# Sequence changes in a minibinder against a BolA-like protein

The target was a BolA-like protein from Euphyllophyta.

Target sequence: MGVTKEDVEAAVAAALSPTHLVVTDTSGGCGASYEIEVVSGKFEGKRLLERHRMVNTALAPLMAEIHAVSIKALTPEQAQPQPSPPAVTADKA

Starting binder sequence: SYAAEARRIAEELRGYLPEEDLKEMERFADEVEEIEKEGEARKLNTARNILMSYRTIKEELINAQ

Computed backbone of the complex, before any changes:
Amino acid sequence: MGVTKEDVEAAVAAALSPTHLVVTDTSGGCGASYEIEVVSGKFEGKRLLERHRMVNTALAPLMAEIHAVSIKALTPEQAQPQPSPPAVTADKA
Amino acid sequence: SYAAEARRIAEELRGYLPEEDLKEMERFADEVEEIEKEGEARKLNTARNILMSYRTIKEELINAQ
Repeated sequence: MGVTKEDVEAAVAAALSPTHLVVTDTSGGCGASYEIEVVSGKFEGKRLLERHRMVNTALAPLMAEIHAVSIKALTPEQAQPQPSPPAVTADKA
Repeated sequence: SYAAEARRIAEELRGYLPEEDLKEMERFADEVEEIEKEGEARKLNTARNILMSYRTIKEELINAQ
């Protein structure tokens, strides 16, 4: 067996102390392919490339065994659950 | 090759990322070029997974329009 969803979750949680973490198996159960959505306060003030590097570093012990990984690395501000209005005028007013 | 793709993505992102980030991507490409010469499959797989981040960044920055 390859890298599990739980292995990925544990590695990211240990390194980044996320406020929100979703790891989704994208392989259809056939291999070690994951999509990772991670929200961490540690990303505050970090450029996008740096956020990806931080996640990739957290996964380093696993990366050789992962078939595919896709990362979405968000600050808590970016992850706020707010419907995007299509225009500047408020759609909730 | 992965190194060539990393360099291509860095060039495509010129103007979207600061020079510091572009230099980081070029250093990665240099490292991957060495890994490609060695031919070690586990290191190549790791490099490919890191390259996926560069592809995602390109999509987010260019396609976020």

All structures, and the effect of every change on binding, were computed rather than measured.

## Trial 1: R42M + E60M

R42M + E60M underperformed the starting design in silico. In the binder's third helix, Met42 still lay against target Ala64 but lacked the charge for arginine's salt bridge to target Glu65. Binder Met60 made fuller contact with target Leu48 than glutamate had. That added packing may have been too little to offset the lost bridge.

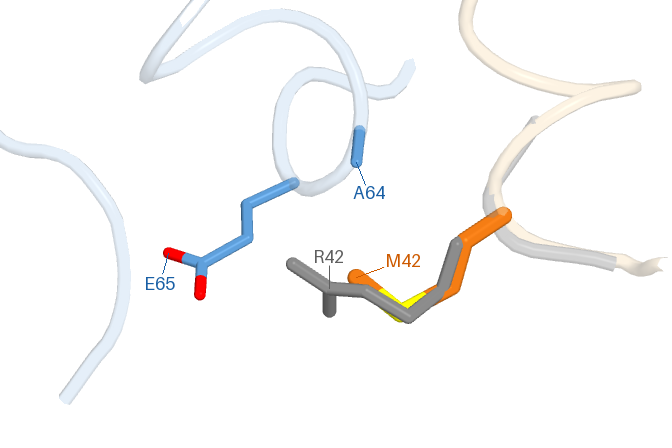
R42M near target Ala64 and Glu65, with the old side chain gray, the new one orange and target residues blue. Here and below, any dashes link polar atoms that lie close in one sampled model; the text follows the consensus of the predictions, so the two can differ.

## Trial 2: E24Y + S53Q

With E24Y + S53Q, predicted binding was much weaker. Tyr24, in the binder's second helix, stayed against target Leu49 and Arg53 but gave up the salt bridge to the latter. Binder Gln53 reached target Ile71 and kept serine's hydrogen bond to Asn56, while losing the one to His52. Binder Thr56 also left that histidine. Either change could have been responsible.

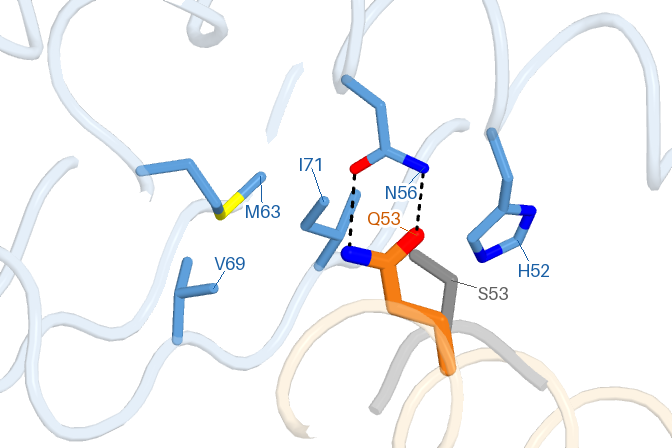
S53Q with target His52, Asn56 and Ile71.

## Trial 3: R42E + L51I

R42E + L51I was far inferior by the score. Reversing the charge at binder position 42 removed the bridge to target Glu65, and binder Thr46 and Asn49 lost their original hydrogen bonds to the target backbone, although Asn49 found another at target Val69. Binder position 51 made no consistent contact in either form, which suggested the reversal as the likelier cause.

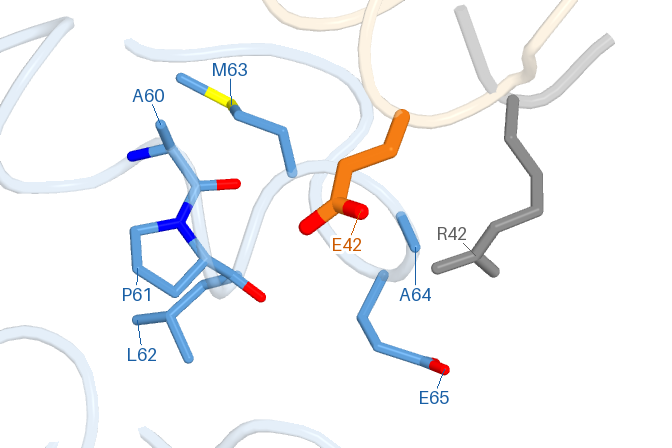
R42E beside target Met63, Ala64 and Glu65.

## Trial 4: T46Y + N49Y

T46Y + N49Y greatly underperformed the incumbent in silico. Binder Thr46 and Asn49 had hydrogen-bonded to the target backbone, the former at Ala64 and the latter at Met63 and Ile66. Both tyrosines rested on target Met63, and Tyr49 bonded to target Asn56, but those backbone bonds disappeared. The rings were probably too bulky for this close polar fit.

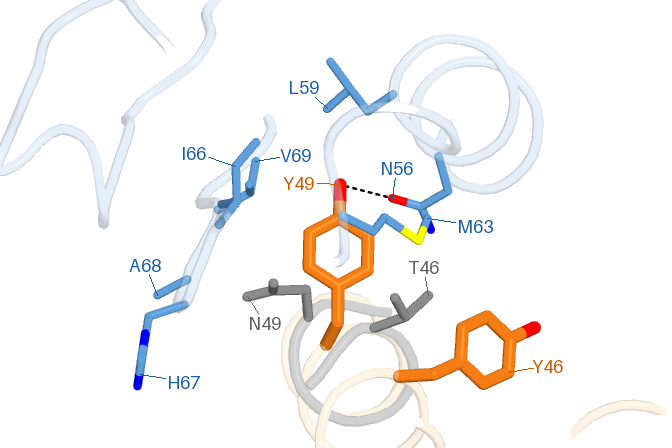
T46Y and N49Y near target Asn56, Met63, Ile66 and Val69.

## Trial 5: M52L + I57Y

M52L + I57Y made predicted binding much weaker. Binder Ile57 had nestled among target Leu48, Leu49 and His52, whereas binder Met52 only grazed target Val69. The variant could not be placed reliably, so its contacts were unknown. A larger, more polar tyrosine may have suited that largely hydrophobic patch poorly.

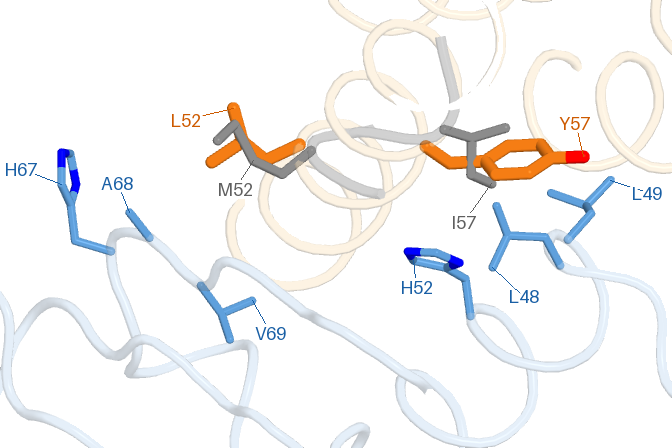
M52L and I57Y with target Leu48, Leu49, His52 and Val69.

## Trial 6: P18V + T46A

P18V + T46A outperformed the starting design in silico and became the incumbent. Val18, in a binder loop, leaned on target Arg47 as proline had. Binder Ala46 retained contact with target Met63 but lacked threonine's hydrogen bond to the Ala64 backbone. The contacts did not explain the gain, though alanine's preference for helices may have contributed.

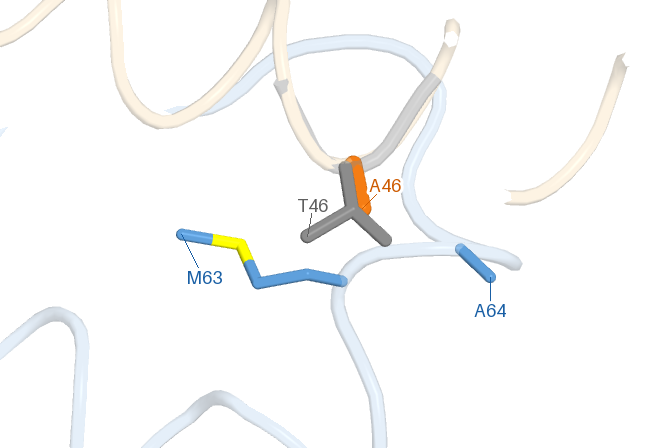
T46A beside target Met63 and Ala64.

## Trial 7: Y16L + Y54D

Y16L + Y54D was inferior to the new incumbent by the score. Binder position 54 exchanged packing against target Leu49 for a salt bridge to Arg53, while binder loop position 16 had no lasting contact before or after. Binder Glu60 gained a hydrogen bond to target His52, but binder Ser53 and Thr56 stopped packing there, and Ser53 lost its bond to target Asn56. These losses may have outweighed the bridge.

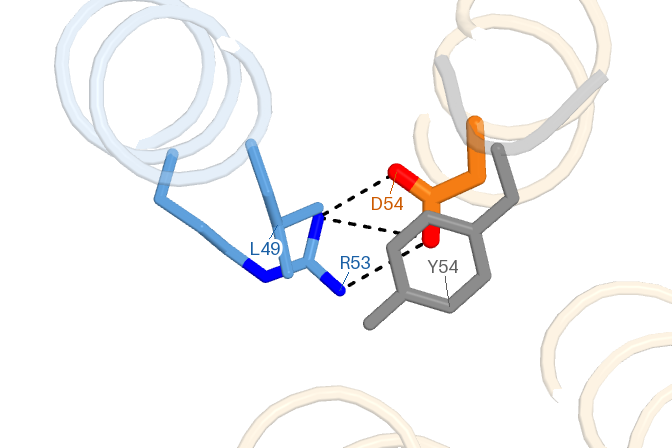
Y54D with target Leu49 and Arg53.

## Trial 8: E24Y + R48L

After E24Y + R48L, predicted binding was far weaker. Binder Tyr24 touched target Arg53 without glutamate's salt bridge or its contact with Leu49. Binder Leu48, having no polar side-chain group, could not replace arginine's hydrogen bond to the backbone of target His67. This second setback involving E24Y suggested a preference for the acid, though neither trial isolated it.

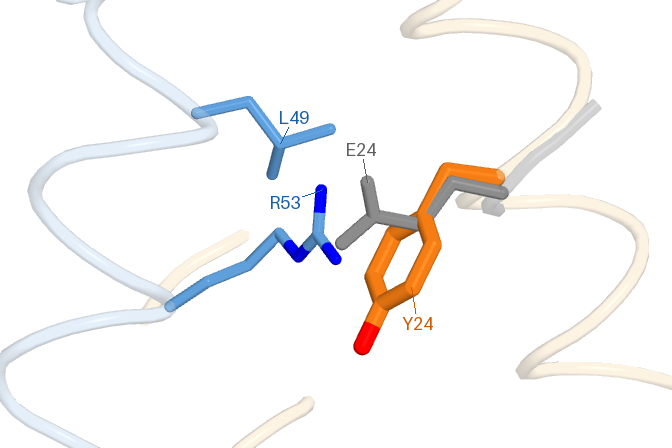
E24Y near target Leu49 and Arg53.

## Trial 9: N49T + E60L

N49T + E60L underperformed by a wide margin in silico. The shorter Thr49 of the binder kept asparagine's hydrogen bond to the backbone of target Ile66 but not that to Met63, and binder Ser53 lost its bond to target His52. Binder position 60 lay against target Leu48 in both designs, so the thinner hydrogen-bond network seemed the likelier explanation.

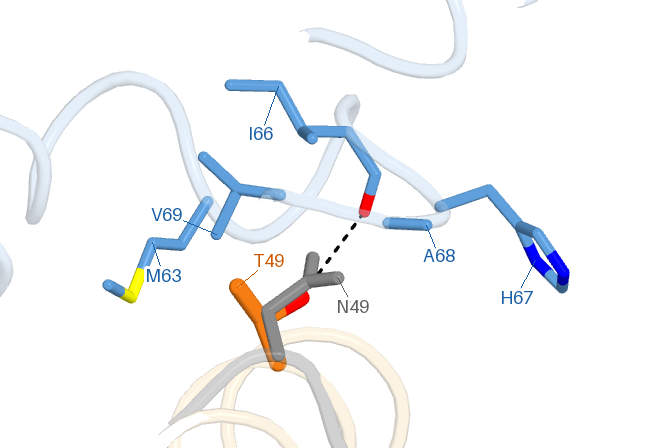
N49T with target Met63, Ile66 and Val69.

## Trial 10: Y54D + T56Q

Y54D + T56Q was superior by the score, and both changes were carried forward. Binder Asp54 again traded contact with target Leu49 for a bridge to Arg53. Binder position 56 left target His52, and the longer glutamine hydrogen-bonded to the backbone of target Ile71. Set against trial 7, this suggested that Gln56 helped, alone or together with Asp54.

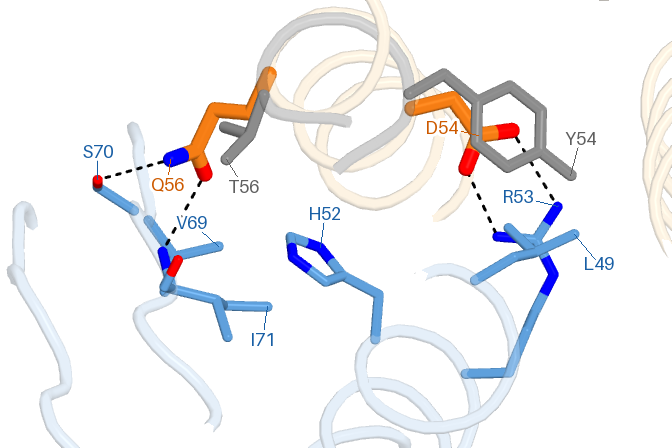
Y54D and T56Q among target Leu49, His52, Arg53 and Ile71.

## Trial 11: Y16L + E60R

Y16L + E60R gave stronger predicted binding and replaced the incumbent. Binder Glu60 had only brushed target Leu48 and Ile71, whereas Arg60 settled against Leu48, while binder Leu61 drew back from it. Binder position 16 still made no consistent contact. Arginine's long aliphatic stem plausibly suited the target leucine, although an indirect effect of Y16L remained possible.

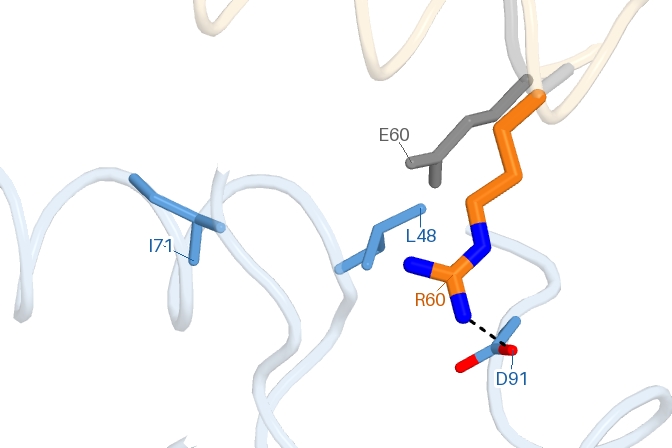
E60R with target Leu48, Ile71 and Asp91.

## Trial 12: D21Y + N45W

D21Y + N45W was markedly inferior by the score, and no dependable binding arrangement emerged. Binder Asp21 had formed a salt bridge with target Arg47, and binder Asn45 had bonded to the target backbone at Met63, Ala64 and Ile66. The aromatic replacements offered neither the charge nor the compact amide, and may have disrupted both anchors.

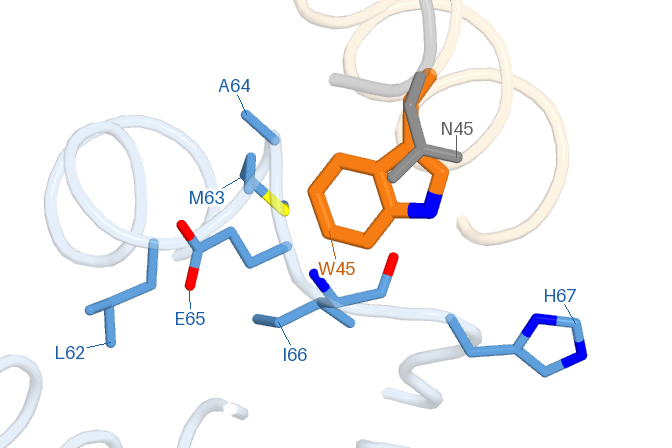
N45W, laid onto the earlier design's pose, near target Met63, Ala64 and Ile66.

## Trial 13: N45Q + L61H

For N45Q + L61H, predicted binding was much weaker, and the variant's position on the target was uncertain. Binder Leu61 had made only marginal contact with target Leu48, so suspicion fell mainly on binder position 45. Glutamine keeps the amide but adds a methylene, which may have misaligned the backbone hydrogen bonds.

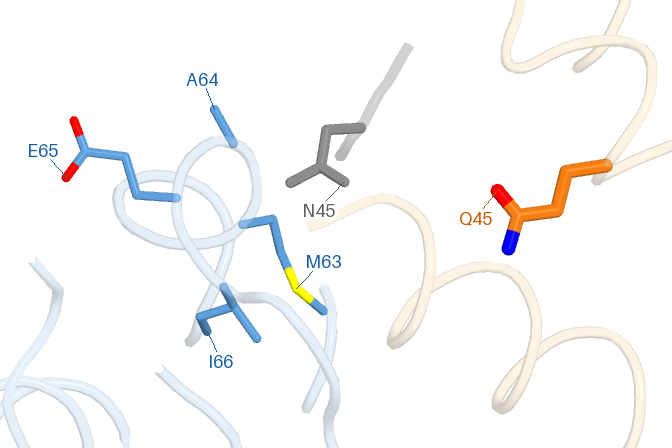
N45Q, laid onto the earlier design's pose, beside target Met63 to Ile66.

## Trial 14: F28A + D54M

F28A + D54M substantially underperformed in silico. Binder Met54 lost aspartate's bridge to target Arg53 and found no stable partner, while binder position 28 remained peripheral. The binder shifted, and its Glu31 paired with that arginine, but its Val18, Asp21 and Glu24 lost packing contacts. The missing charge, the missing phenylalanine ring or both could have caused the movement.

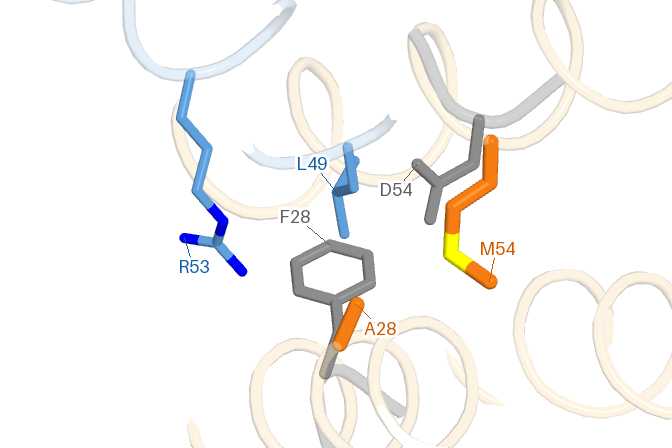
F28A and D54M near target Leu49 and Arg53, with the old binder laid onto the new pose.

## Trial 15: A46T + D54Y

A46T + D54Y, a return to two starting residues, left predicted binding weaker. Binder Thr46 regained its hydrogen bond to the backbone of target Ala64, and binder Tyr54 returned to target Leu49 at the expense of the Arg53 bridge. The result supported Ala46 and Asp54 as a pair without separating their effects.

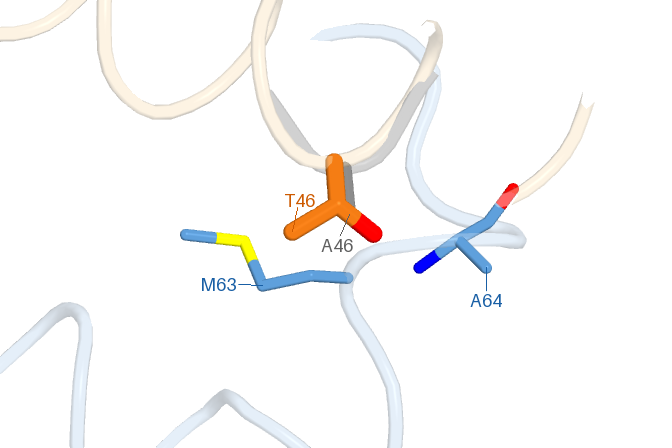
A46T beside target Met63 and Ala64.

## Trial 16: L17D + S53Y

L17D + S53Y was far inferior by the score and yielded no trustworthy model of the complex. The binder's small Ser53 had hydrogen-bonded to target His52, where tyrosine may have lacked room. Binder Leu17 had no regular target contact, but a charge in this loop might have disturbed the binder's own fold.

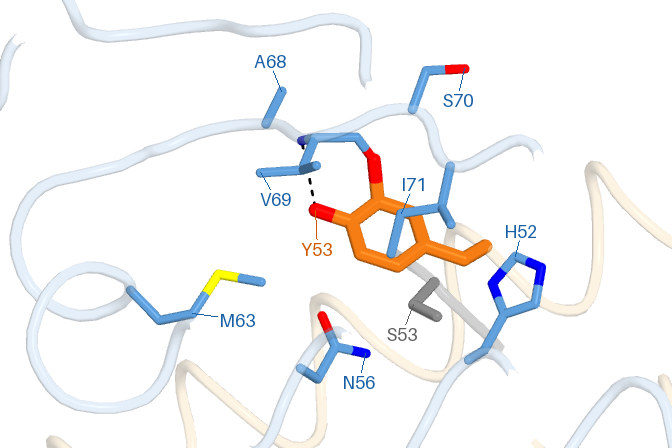
S53Y with target His52, Asn56, Val69 and Ile71.

## Final design and interface preferences

The best design came from trial 11 and carried Y16L + P18V + T46A + Y54D + T56Q + E60R. It far outperformed the starting design in silico, and its interface was predicted with confidence.

Final binder sequence: SYAAEARRIAEELRGLLVEEDLKEMERFADEVEEIEKEGEARKLNAARNILMSDRQIKERLINAQ

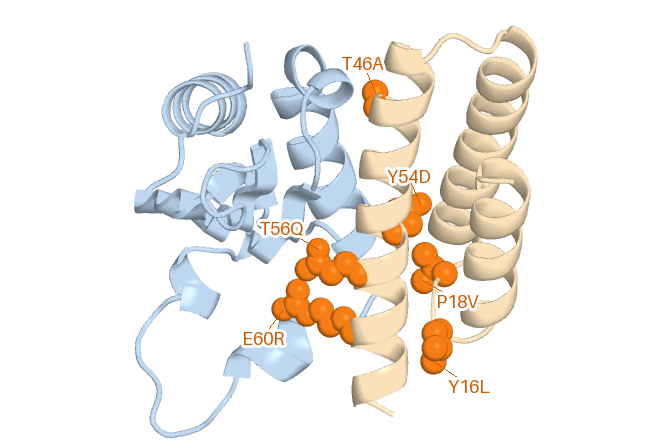
The final complex, with the target pale blue, the binder pale orange and side chains that differ from the start as orange spheres.

Because changes came in pairs, preferences at single positions remained inferences. The predictions favored a third helix that hydrogen-bonded to the target backbone: asparagines at binder positions 45 and 49 for the target's Met63 to Ile66 stretch, arginine at 48 for target His67, and glutamine at 56 for target Ile71. They also favored small residues at binder positions 46 and 53, with binder Ile57 and Arg60 covering the hydrophobic patch around target Leu48.

Complementary charges completed the modelled interface. Binder Glu20 and Asp21 paired with target Arg47, binder Glu24 and Asp54 with target Arg53, and binder Arg42 with target Glu65. The predictions disfavored designs that removed such pairs, lengthened Asn45, shortened Asn49, or placed large aromatic side chains at binder positions 21, 24, 45, 46, 49, 53 or 57.